Side-chain changes in a nanobody designed against tail tubular protein A

The starting design was a nanobody modelled with all three CDR loops against tail tubular protein A from Negativicutes, or possibly one domain of it. All structures and binding effects described here were computed, and none was measured. Residues are numbered sequentially along each chain, not by an antibody scheme.

Target sequence: MLGTLSELDAINIILSSVGNDLVNSLDDEVDVDIANAKNILELTSRNIQRKGWDFNTYRYTMYPDVYTKKILWDNRIIKFSSEDGNTYAKRGNYLYNMSNQTDEYDREVVLTAIMALDFEDLPDCFKSYIAARAAIDFQSRYFGDQQVSQDLQYNMQEAYQDIVQYDMDMGNYNMLNLTNVSSVLERS

Starting nanobody: QVQLVESGGGSAQPGGSLRLSCAVSGSLLMANSLGWFRQAPGKQRELVARIKVQNGSINYADSVKGRFTISRDNGWNTVYLQSNSLKPEDSAVYYCNVKKHQPVRRGEEDYWGQGTQVTVSS

This is the structural model for those sequences.
């Protein structure tokens, strides 16, 4: 029994969805199926994380450089809101204060941020769901939409229930704090 | 989790130097800062120096500026405090610290070593 799902394990789940041989390493960058599986895994991971879950939502503190006074942007940030009432945006590689129209700071800025974690750092239930979802997408592209395995669909649905339950358990501990999180891209 | 083990403490004469080391093991996922604090008898624990992970910036307590230098290796496996021009008031237990960014939940994630004694005699 695997303790945690590795990226290699996830790629092999994806490859096996179309009957390809399992691989022992990801070093073959010229293998089209490995490259496609990696791409689908990465896109699926980011898309699922983008919804914002308790495990990837942080009070993230950003610090100005002592000399330039600018705050370097962190590309792991998917969505964010401020705690200080100012509106911020990414401008170039730096945090820009829209409210004060400046990119210079004399103190830290705290954001409530949805962070993109590397696959290896995700909770195991999210790794399983992301791999299952990516496998379905891979199989659909390989064989066409009508050929998706009933077993893959069932496994994906079971994994989805697990991540919803995981997040609900964490959300019960954070229910009072959820209303202060805002999305730059996702709020309707 | 994060485990921290300090070393390099001991006795020094005024004006002397000590190099403290902190071996860091475990996950530094979402680490905010790594640094050193100290606590003298009868006083509260105070910051000595810290490095912010995001941009590498360093903060020093006013009492040690120009005399102490914090550094680390490329992998964050070891954090150092070079303590020069030591004074009797630098005598304290020195603690290594890792602070992680806080999940939206209200748990603090500060990690501390066991501490190492620095004694500067006159």
């Amino acid at each position: 029994m695997l303790g945690t799902l590795s990226e290699l394990d996830a790629i092999n789940i994806i490859l096996s969805s179309v009957g390809n041989d399992l691989v022992n390493s990801l070093d073959d960058e010229v293998d089209v199926d490995i490259a496609n599986a990696k791409n689908i895994l990465e896109l699926t991971s980011r898309n699922i994380q983008r919804k914002g879950w308790d495990f990837n939502t942080y009070r993230y503190t950003m610090y100005p450089d002592v000399y330039t006074k600018k705050i370097l942007w962190d590309n792991r940030i998917i969505k964010f809101s401020s705690e200080d009432g100012n509106t911020y945006a990414k401008r170039g590689n730096y945090l820009y204060n829209m409210s004060n129209q400046t990119d210079e700071y004399d103190r830290e800025v705290v954001l409530t941020a949805i962070m993109a974690l590397d696959f290896e750092d995700l909770p195991d239930c999210f790794k399983s769901y992301i791999a299952a979802r990516a496998a379905i997408d891979f199989q659909s592209r390989y064989f066409g939409d009508q050929q998706v395995s009933q077993d893959l669909q069932y496994n994906m649905q079971e994994a989805y229930q697990d991540i919803v339950q995981y997040d609900m358990d964490m959300g019960n501990y954070n229910m009072l704090n959820l209303t202060n999180v805002s999305s730059v891209l996702e709020r309707s | 989790q994060v485990q921290l083990v300090e070393s390099g403490g001991g006795s020094a004469q005024p004006g002397g130097s000590l190099r403290l080391s902190c071996a860091v093991s475990g996950s530094l996922l979402m680490a905010n800062s790594l640094g050193w604090f100290r606590q003298a008898p009868g006083k509260q624990r105070e910051l000595v120096a810290r490095i912010k992970v995001q941009n590498g910036s360093i903060n020093y307590a006013d009492s040690v500026k120009g005399r102490f230098t914090i550094s680390r290796d490329n992998g964050w496996n070891t954090v150092y405090l070079q303590s020069n021009s030591l004074k009797p008031e630098d005598s304290a237990v020195y603690y290594c610290n890792v602070k992680k960014h806080q999940p939206v939940r209200r748990g603090e994630e500060d990690y501390w070593g066991q501490g190492t004694q620095v004694t500067v005699s006159s």

Binder residues His101 to Val104 of CDR3 ran along the target strand from Thr57 to Thr61, hydrogen bonding to its backbone, and binder Arg105 reached target Asn174 in a helix. Binder Asn32 of CDR1 and Lys52, Gln54 and Asn55 of CDR2 gathered around target Tyr63, in the loop after that strand. Also in CDR1, Leu29 touched target Asp121, while Met30 rested on target Tyr58, Tyr60 and Met115.

The first mutant, N32F in CDR1, was predicted to bind far worse than the starting design. Binder Asn32 had touched target Tyr63 and hydrogen bonded to it. Phenylalanine is bulkier and cannot make that bond, which may explain why the model found no reliable placement for the mutant.

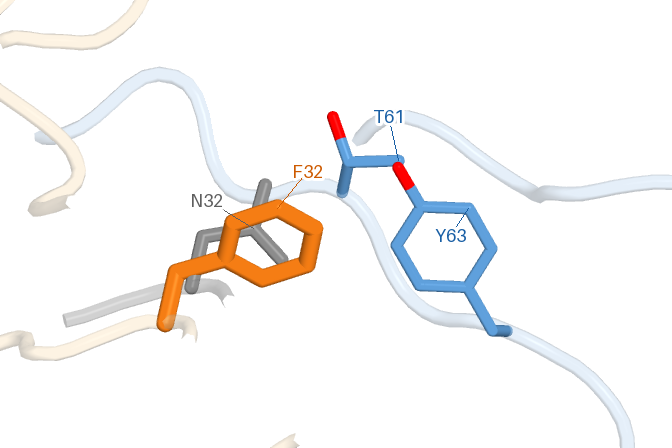
N32F beside target Thr61 and Tyr63, with old side chains in gray, new ones in orange and target residues in blue. Throughout, dashed lines are the polar contacts of just the one model drawn; a bond that most other predictions lack is treated as absent in the text.

K52A with H101Y was also far less likely to bind, by the model. Binder Lys52 had leaned on target Tyr63, and His101 had lain against target Tyr60 and Thr61, bonding to the latter's backbone. No dependable complex emerged, so lost contact from the small alanine could not be distinguished from crowding by the larger tyrosine.

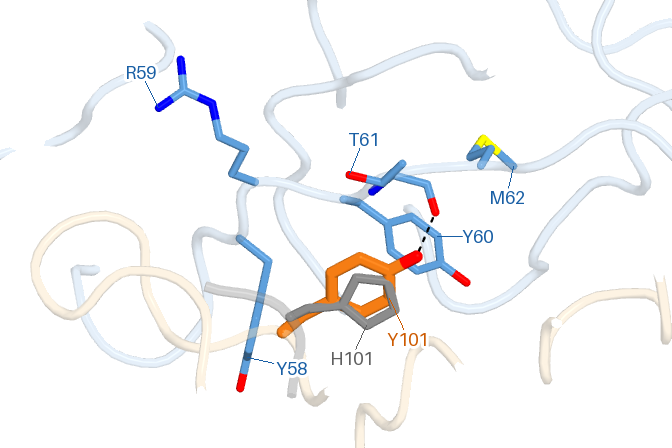
H101Y with target residues Tyr58 through Met62.

V104I and R105H, both in CDR3, gave a mutant predicted to bind better, and it became the best design so far. Binder Ile104 kept valine's backbone bond to target Thr57, while its longer side chain touched Arg59 in place of Tyr58. Binder His105 still met target Asn174 and added a hydrogen bond to Asp54. Either change could have supplied the gain.

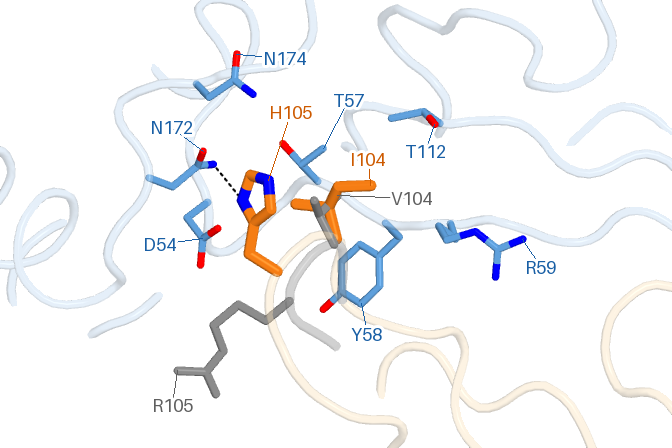
V104I and R105H near target Asp54, Thr57, Arg59 and Asn174.

Adding Q102W and R106M made binding far less likely, by the model. Binder Gln102 had paired backbones with target Arg59, while Arg106 had formed a salt bridge with target Asp54 and touched Met170. Methionine cannot form that bridge, and tryptophan may have crowded the strand, but the mutant's position was too uncertain to test either idea.

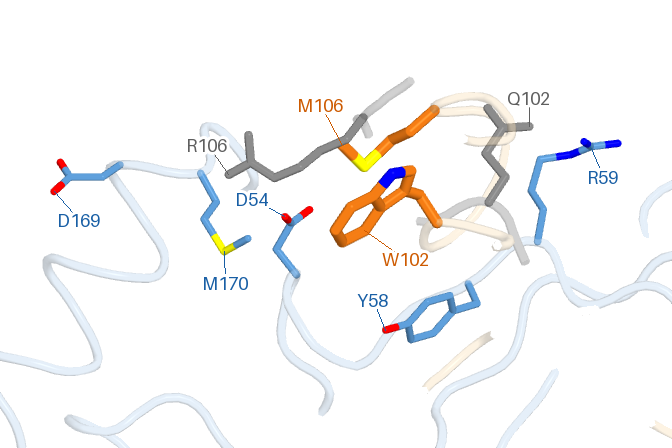
Q102W and R106M laid onto the earlier design's pose, near target Asp54, Arg59 and Met170.

The single change N32E was predicted to bind better and was carried forward. Like asparagine, binder Glu32 touched target Tyr63 and hydrogen bonded to it, so the contacts did not explain the gain. A carboxylate may accept a bond from the tyrosine hydroxyl more strongly than an amide, an option phenylalanine lacked altogether.

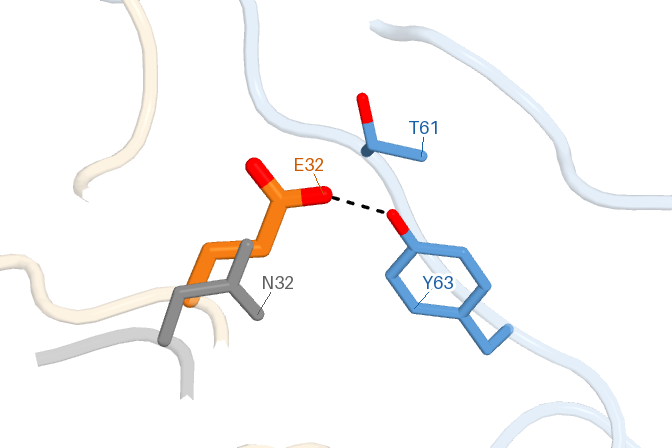
N32E beside target Thr61 and Tyr63.

With K52Y and P103N, the nanobody was again predicted to bind better, and both changes entered the best design so far. Binder Tyr52 took over lysine's contact with target Tyr63. Asn103 kept proline's contact with target Tyr58 and added hydrogen bonds to the backbone of Asp54, Phe55 and Thr57, plausibly because asparagine has the donor groups that proline lacks. Nearby, binder Arg106 gained a bond to target Tyr58. The new bonds suggested a role for Asn103, although it was not tested alone.

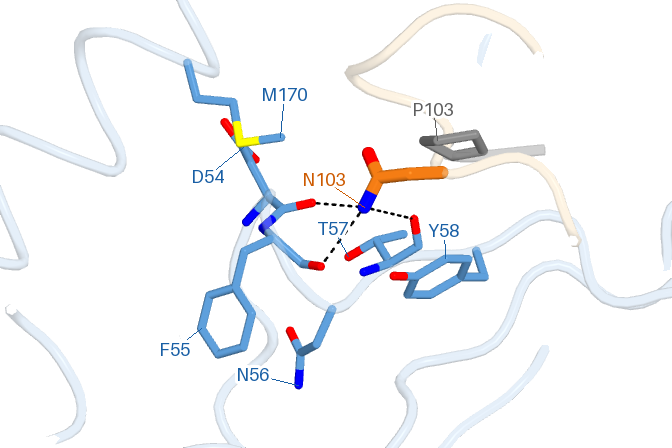
P103N with target Asp54 through Tyr58 and Met170.

Q102E with R106K left predicted binding about the same, and neither was kept. Binder Glu102 retained the backbone pairing with target Arg59 and added a salt bridge to it. Lys106 stayed against target Met170 but lost arginine's bond to Tyr58. The gain and loss may have cancelled, or both may have mattered little.

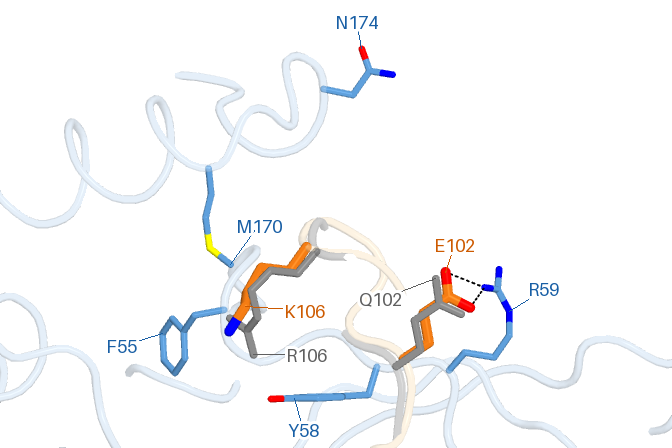
Q102E and R106K near target Tyr58, Arg59 and Met170.

The mutant carrying Y52H and R106F was about as likely to bind as the best design so far, and was set aside. Binder His52 still touched target Tyr63. Phe106 gave up target Tyr58 and Met170 for contact with Tyr173 and a bond from its own backbone to Asn174. A positive charge at position 106 thus appeared dispensable in this setting.

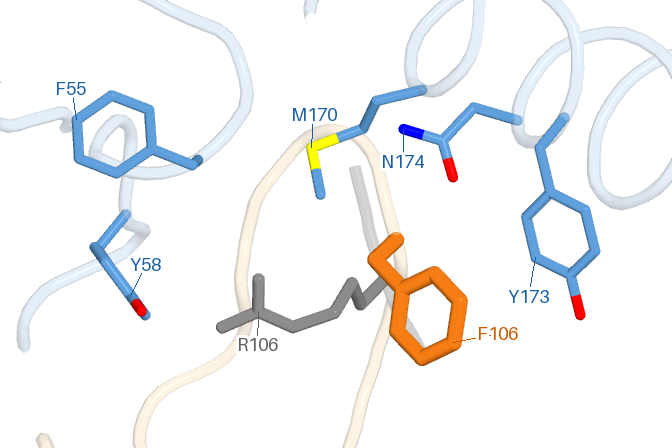
R106F near target Tyr58, Met170, Tyr173 and Asn174.

H101M and I104Q together were predicted to bind far worse. Binder Met101 touched target Tyr58 and Tyr60 but lost histidine's contact and bond with Thr61. Polar Gln104 held on to target Thr57 while losing isoleucine's contacts with Tyr58, Arg59 and Thr112. Binder Glu32 also left target Tyr63, and Met30 left Tyr60, suggesting that a poorer fit in CDR3 had loosened CDR1.

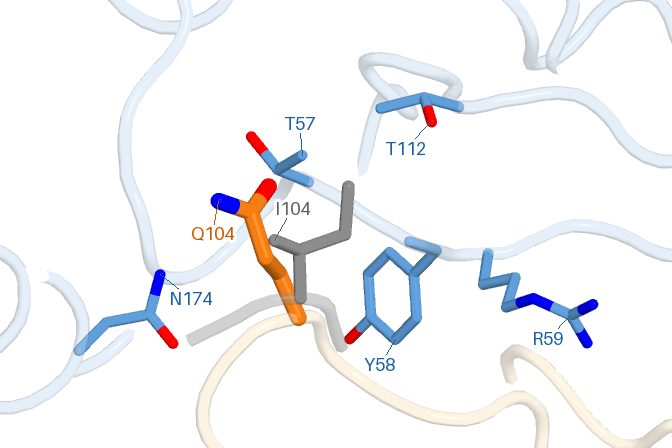
I104Q with target Thr57, Tyr58, Arg59 and Thr112.

Y52R with Q54M, both in CDR2, made no clear difference to predicted binding and was not adopted. Binder Arg52 remained against target Tyr63. Met54 touched target Asp74, abandoning glutamine's contact with Met62 and its bonds to the backbone of Tyr63 and Leu72. The hydrogen bonds from binder Glu32 and His101 also disappeared. The contacts did not explain why these losses cost so little.

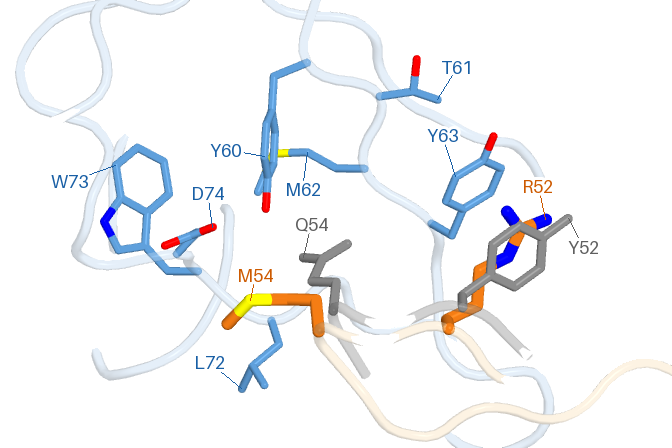
Y52R and Q54M near target Met62, Tyr63, Leu72 and Asp74.

For Y52Q and H105S, the predicted likelihood of binding was essentially unchanged, so the best design so far stood. Binder Gln52 maintained contact with target Tyr63. Ser105 exchanged target Asn174 for Met170 but kept the hydrogen bond to Asp54, suggesting that a small hydroxyl could stand in for the histidine ring.

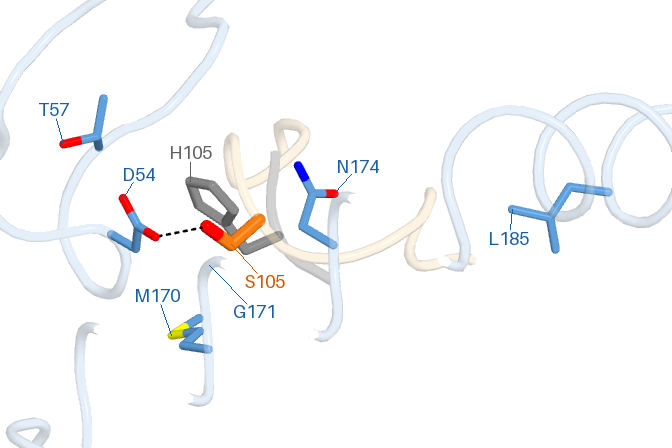
H105S near target Asp54, Met170 and Asn174.

Y52T combined with N103H was predicted to bind worse. Binder Thr52 still reached target Tyr63. His103 touched target Tyr58 and bonded to the backbone of Asp54, but no longer to Phe55 or Thr57. Binder Ile104 and Arg106 both lost their interactions with target Tyr58. The ring may have fitted this stretch of backbone less well than the amide, though a cost from threonine could not be excluded.

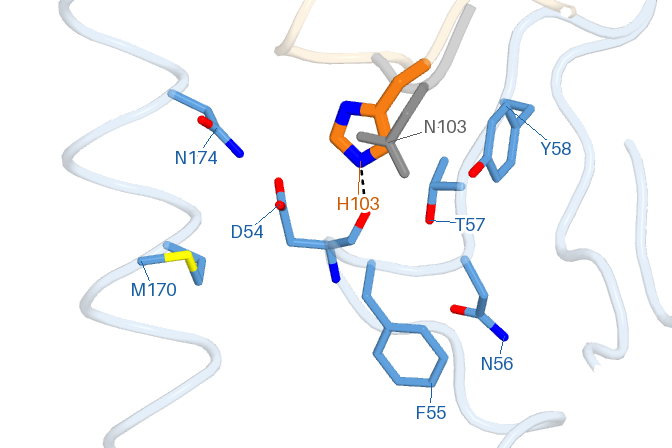
N103H with target Asp54 through Tyr58.

E32R and Q54K produced a mutant far less likely to bind, by the model, and the nanobody shifted on the target. Binder Arg32 left target Tyr63 and only grazed Tyr173 and Asn177. Lys54 moved from target Met62, Tyr63 and Leu72 to the backbone of Asp54, Thr57 and Arg59. Since position 54 had accepted methionine, the charge reversal at 32 was a plausible cause, but it was not isolated.

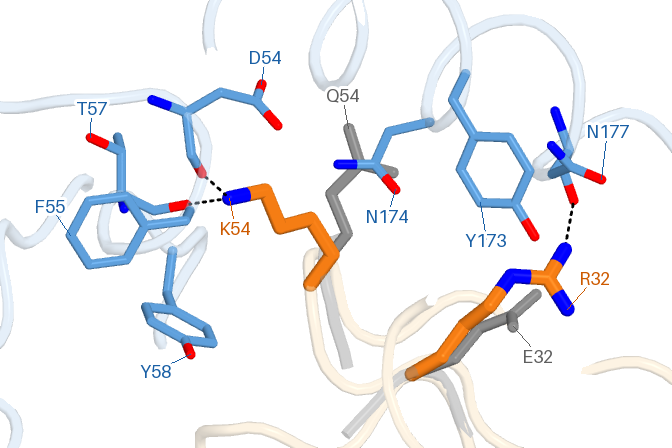
E32R and Q54K, with the old binder laid onto the new pose, near target Asp54, Thr57, Tyr173 and Asn177.

Y52M with S57G, in CDR2, was predicted to bind neither better nor worse and was not retained. Binder Met52 preserved the contact with target Tyr63. Binder Ser57 had only brushed target Pro64, Asp65 and Val66, and glycine made no lasting contact, so that serine probably contributed little.

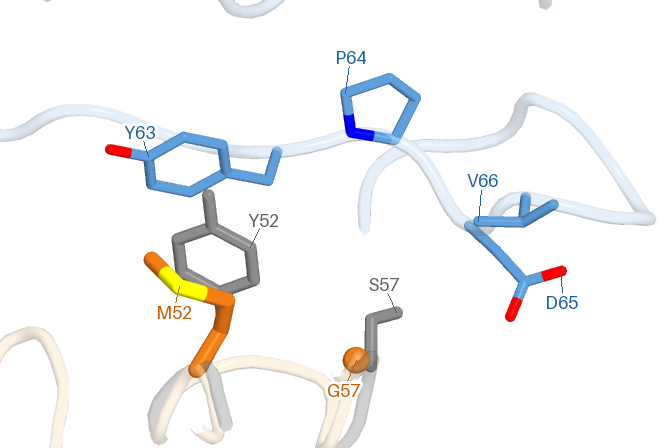
Y52M and S57G with target Tyr63 through Val66.

The pair N103E and I104W was predicted to bind far worse. Binder Glu103 still touched target Tyr58 but lost all of asparagine's bonds to the target backbone. A carboxylate cannot donate to backbone carbonyls and may also have been repelled by target Asp54. The bulky binder Trp104 kept most of isoleucine's contacts, apart from target Tyr58. Binder Arg106 traded its bond to target Tyr58 for a salt bridge with Asp54, which evidently did not compensate.

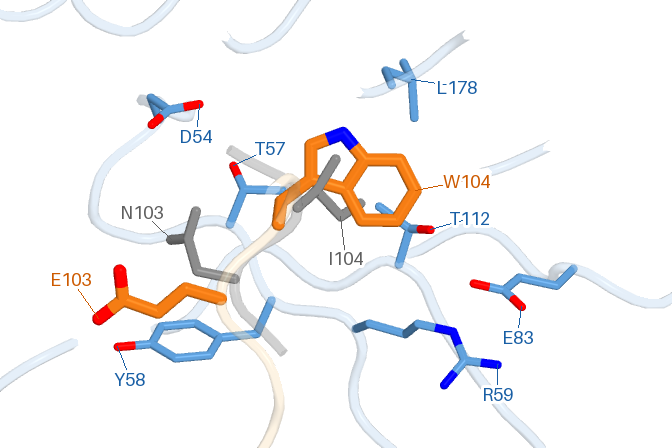
N103E and I104W near target Asp54, Thr57, Tyr58, Arg59 and Thr112.

I104L and H105Y left the nanobody about equally likely to bind, by the model, and were not kept. Binder Leu104 retained target Thr57 and Arg59, lost Tyr58 and Thr112, and reached Val181 and Asn174. Tyr105 lost histidine's hydrogen bonds but spread across target Asp54, Thr57, Met170, Gly171 and Leu178. The broader contact may have offset the missing bonds.

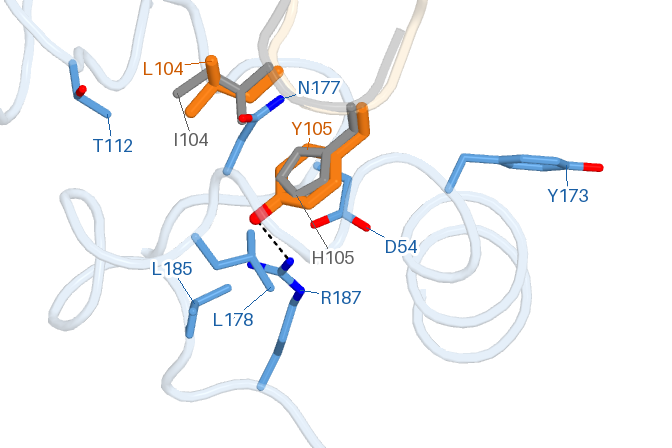
I104L and H105Y near target Asp54, Thr112 and Leu178.

With H101T and N103S, the mutant was predicted to bind far worse. Binder Thr101 touched target Tyr58 instead of Tyr60 and Thr61. Ser103 lost asparagine's backbone bonds and made only faint contact with target Thr57 and Tyr58, and binder Arg106 lost its bond to Tyr58. Both new side chains were polar but probably too short to replace the old ones.

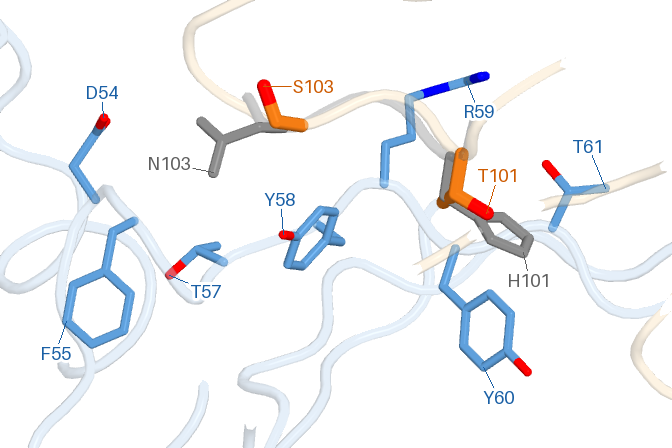
H101T and N103S with target Asp54, Phe55 and Thr57 through Thr61.

The best design overall carried N32E, K52Y, P103N, V104I and R105H. It was predicted to bind far better than the starting design, and its interface was modelled with confidence.

Final nanobody: QVQLVESGGGSAQPGGSLRLSCAVSGSLLMAESLGWFRQAPGKQRELVARIYVQNGSINYADSVKGRFTISRDNGWNTVYLQSNSLKPEDSAVYYCNVKKHQNIHRGEEDYWGQGTQVTVSS

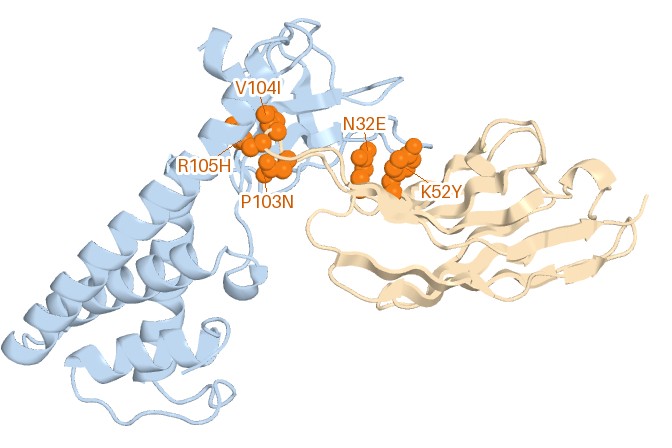
The final complex, with the target in pale blue, the binder in pale orange and side chains that differ from the start as orange spheres.

Overall, the predictions favored a CDR3 paired through its backbone with target Thr57 and Arg59. They favored histidine at binder position 101 against target Tyr60 and Thr61, asparagine at 103 bonding to the target backbone around Phe55, and an aliphatic isoleucine or leucine at 104. At target Tyr63, they favored glutamate at binder position 32, the only gain traced to a single change. Binder Leu29, Met30 and Asn55 also contacted the target but were never varied.

Binder position 52 accepted varied medium or large side chains against target Tyr63, and positions 54, 57, 105 and 106 showed some latitude. The predictions argued against phenylalanine or arginine at 32, replacing His101, substituting histidine, glutamate or serine for Asn103, and placing glutamine or tryptophan at 104. They also disfavored mutants with alanine or threonine at 52, or with Trp102 and Met106. Apart from Phe32, each of these warnings rested on paired changes and applied most firmly to the pair.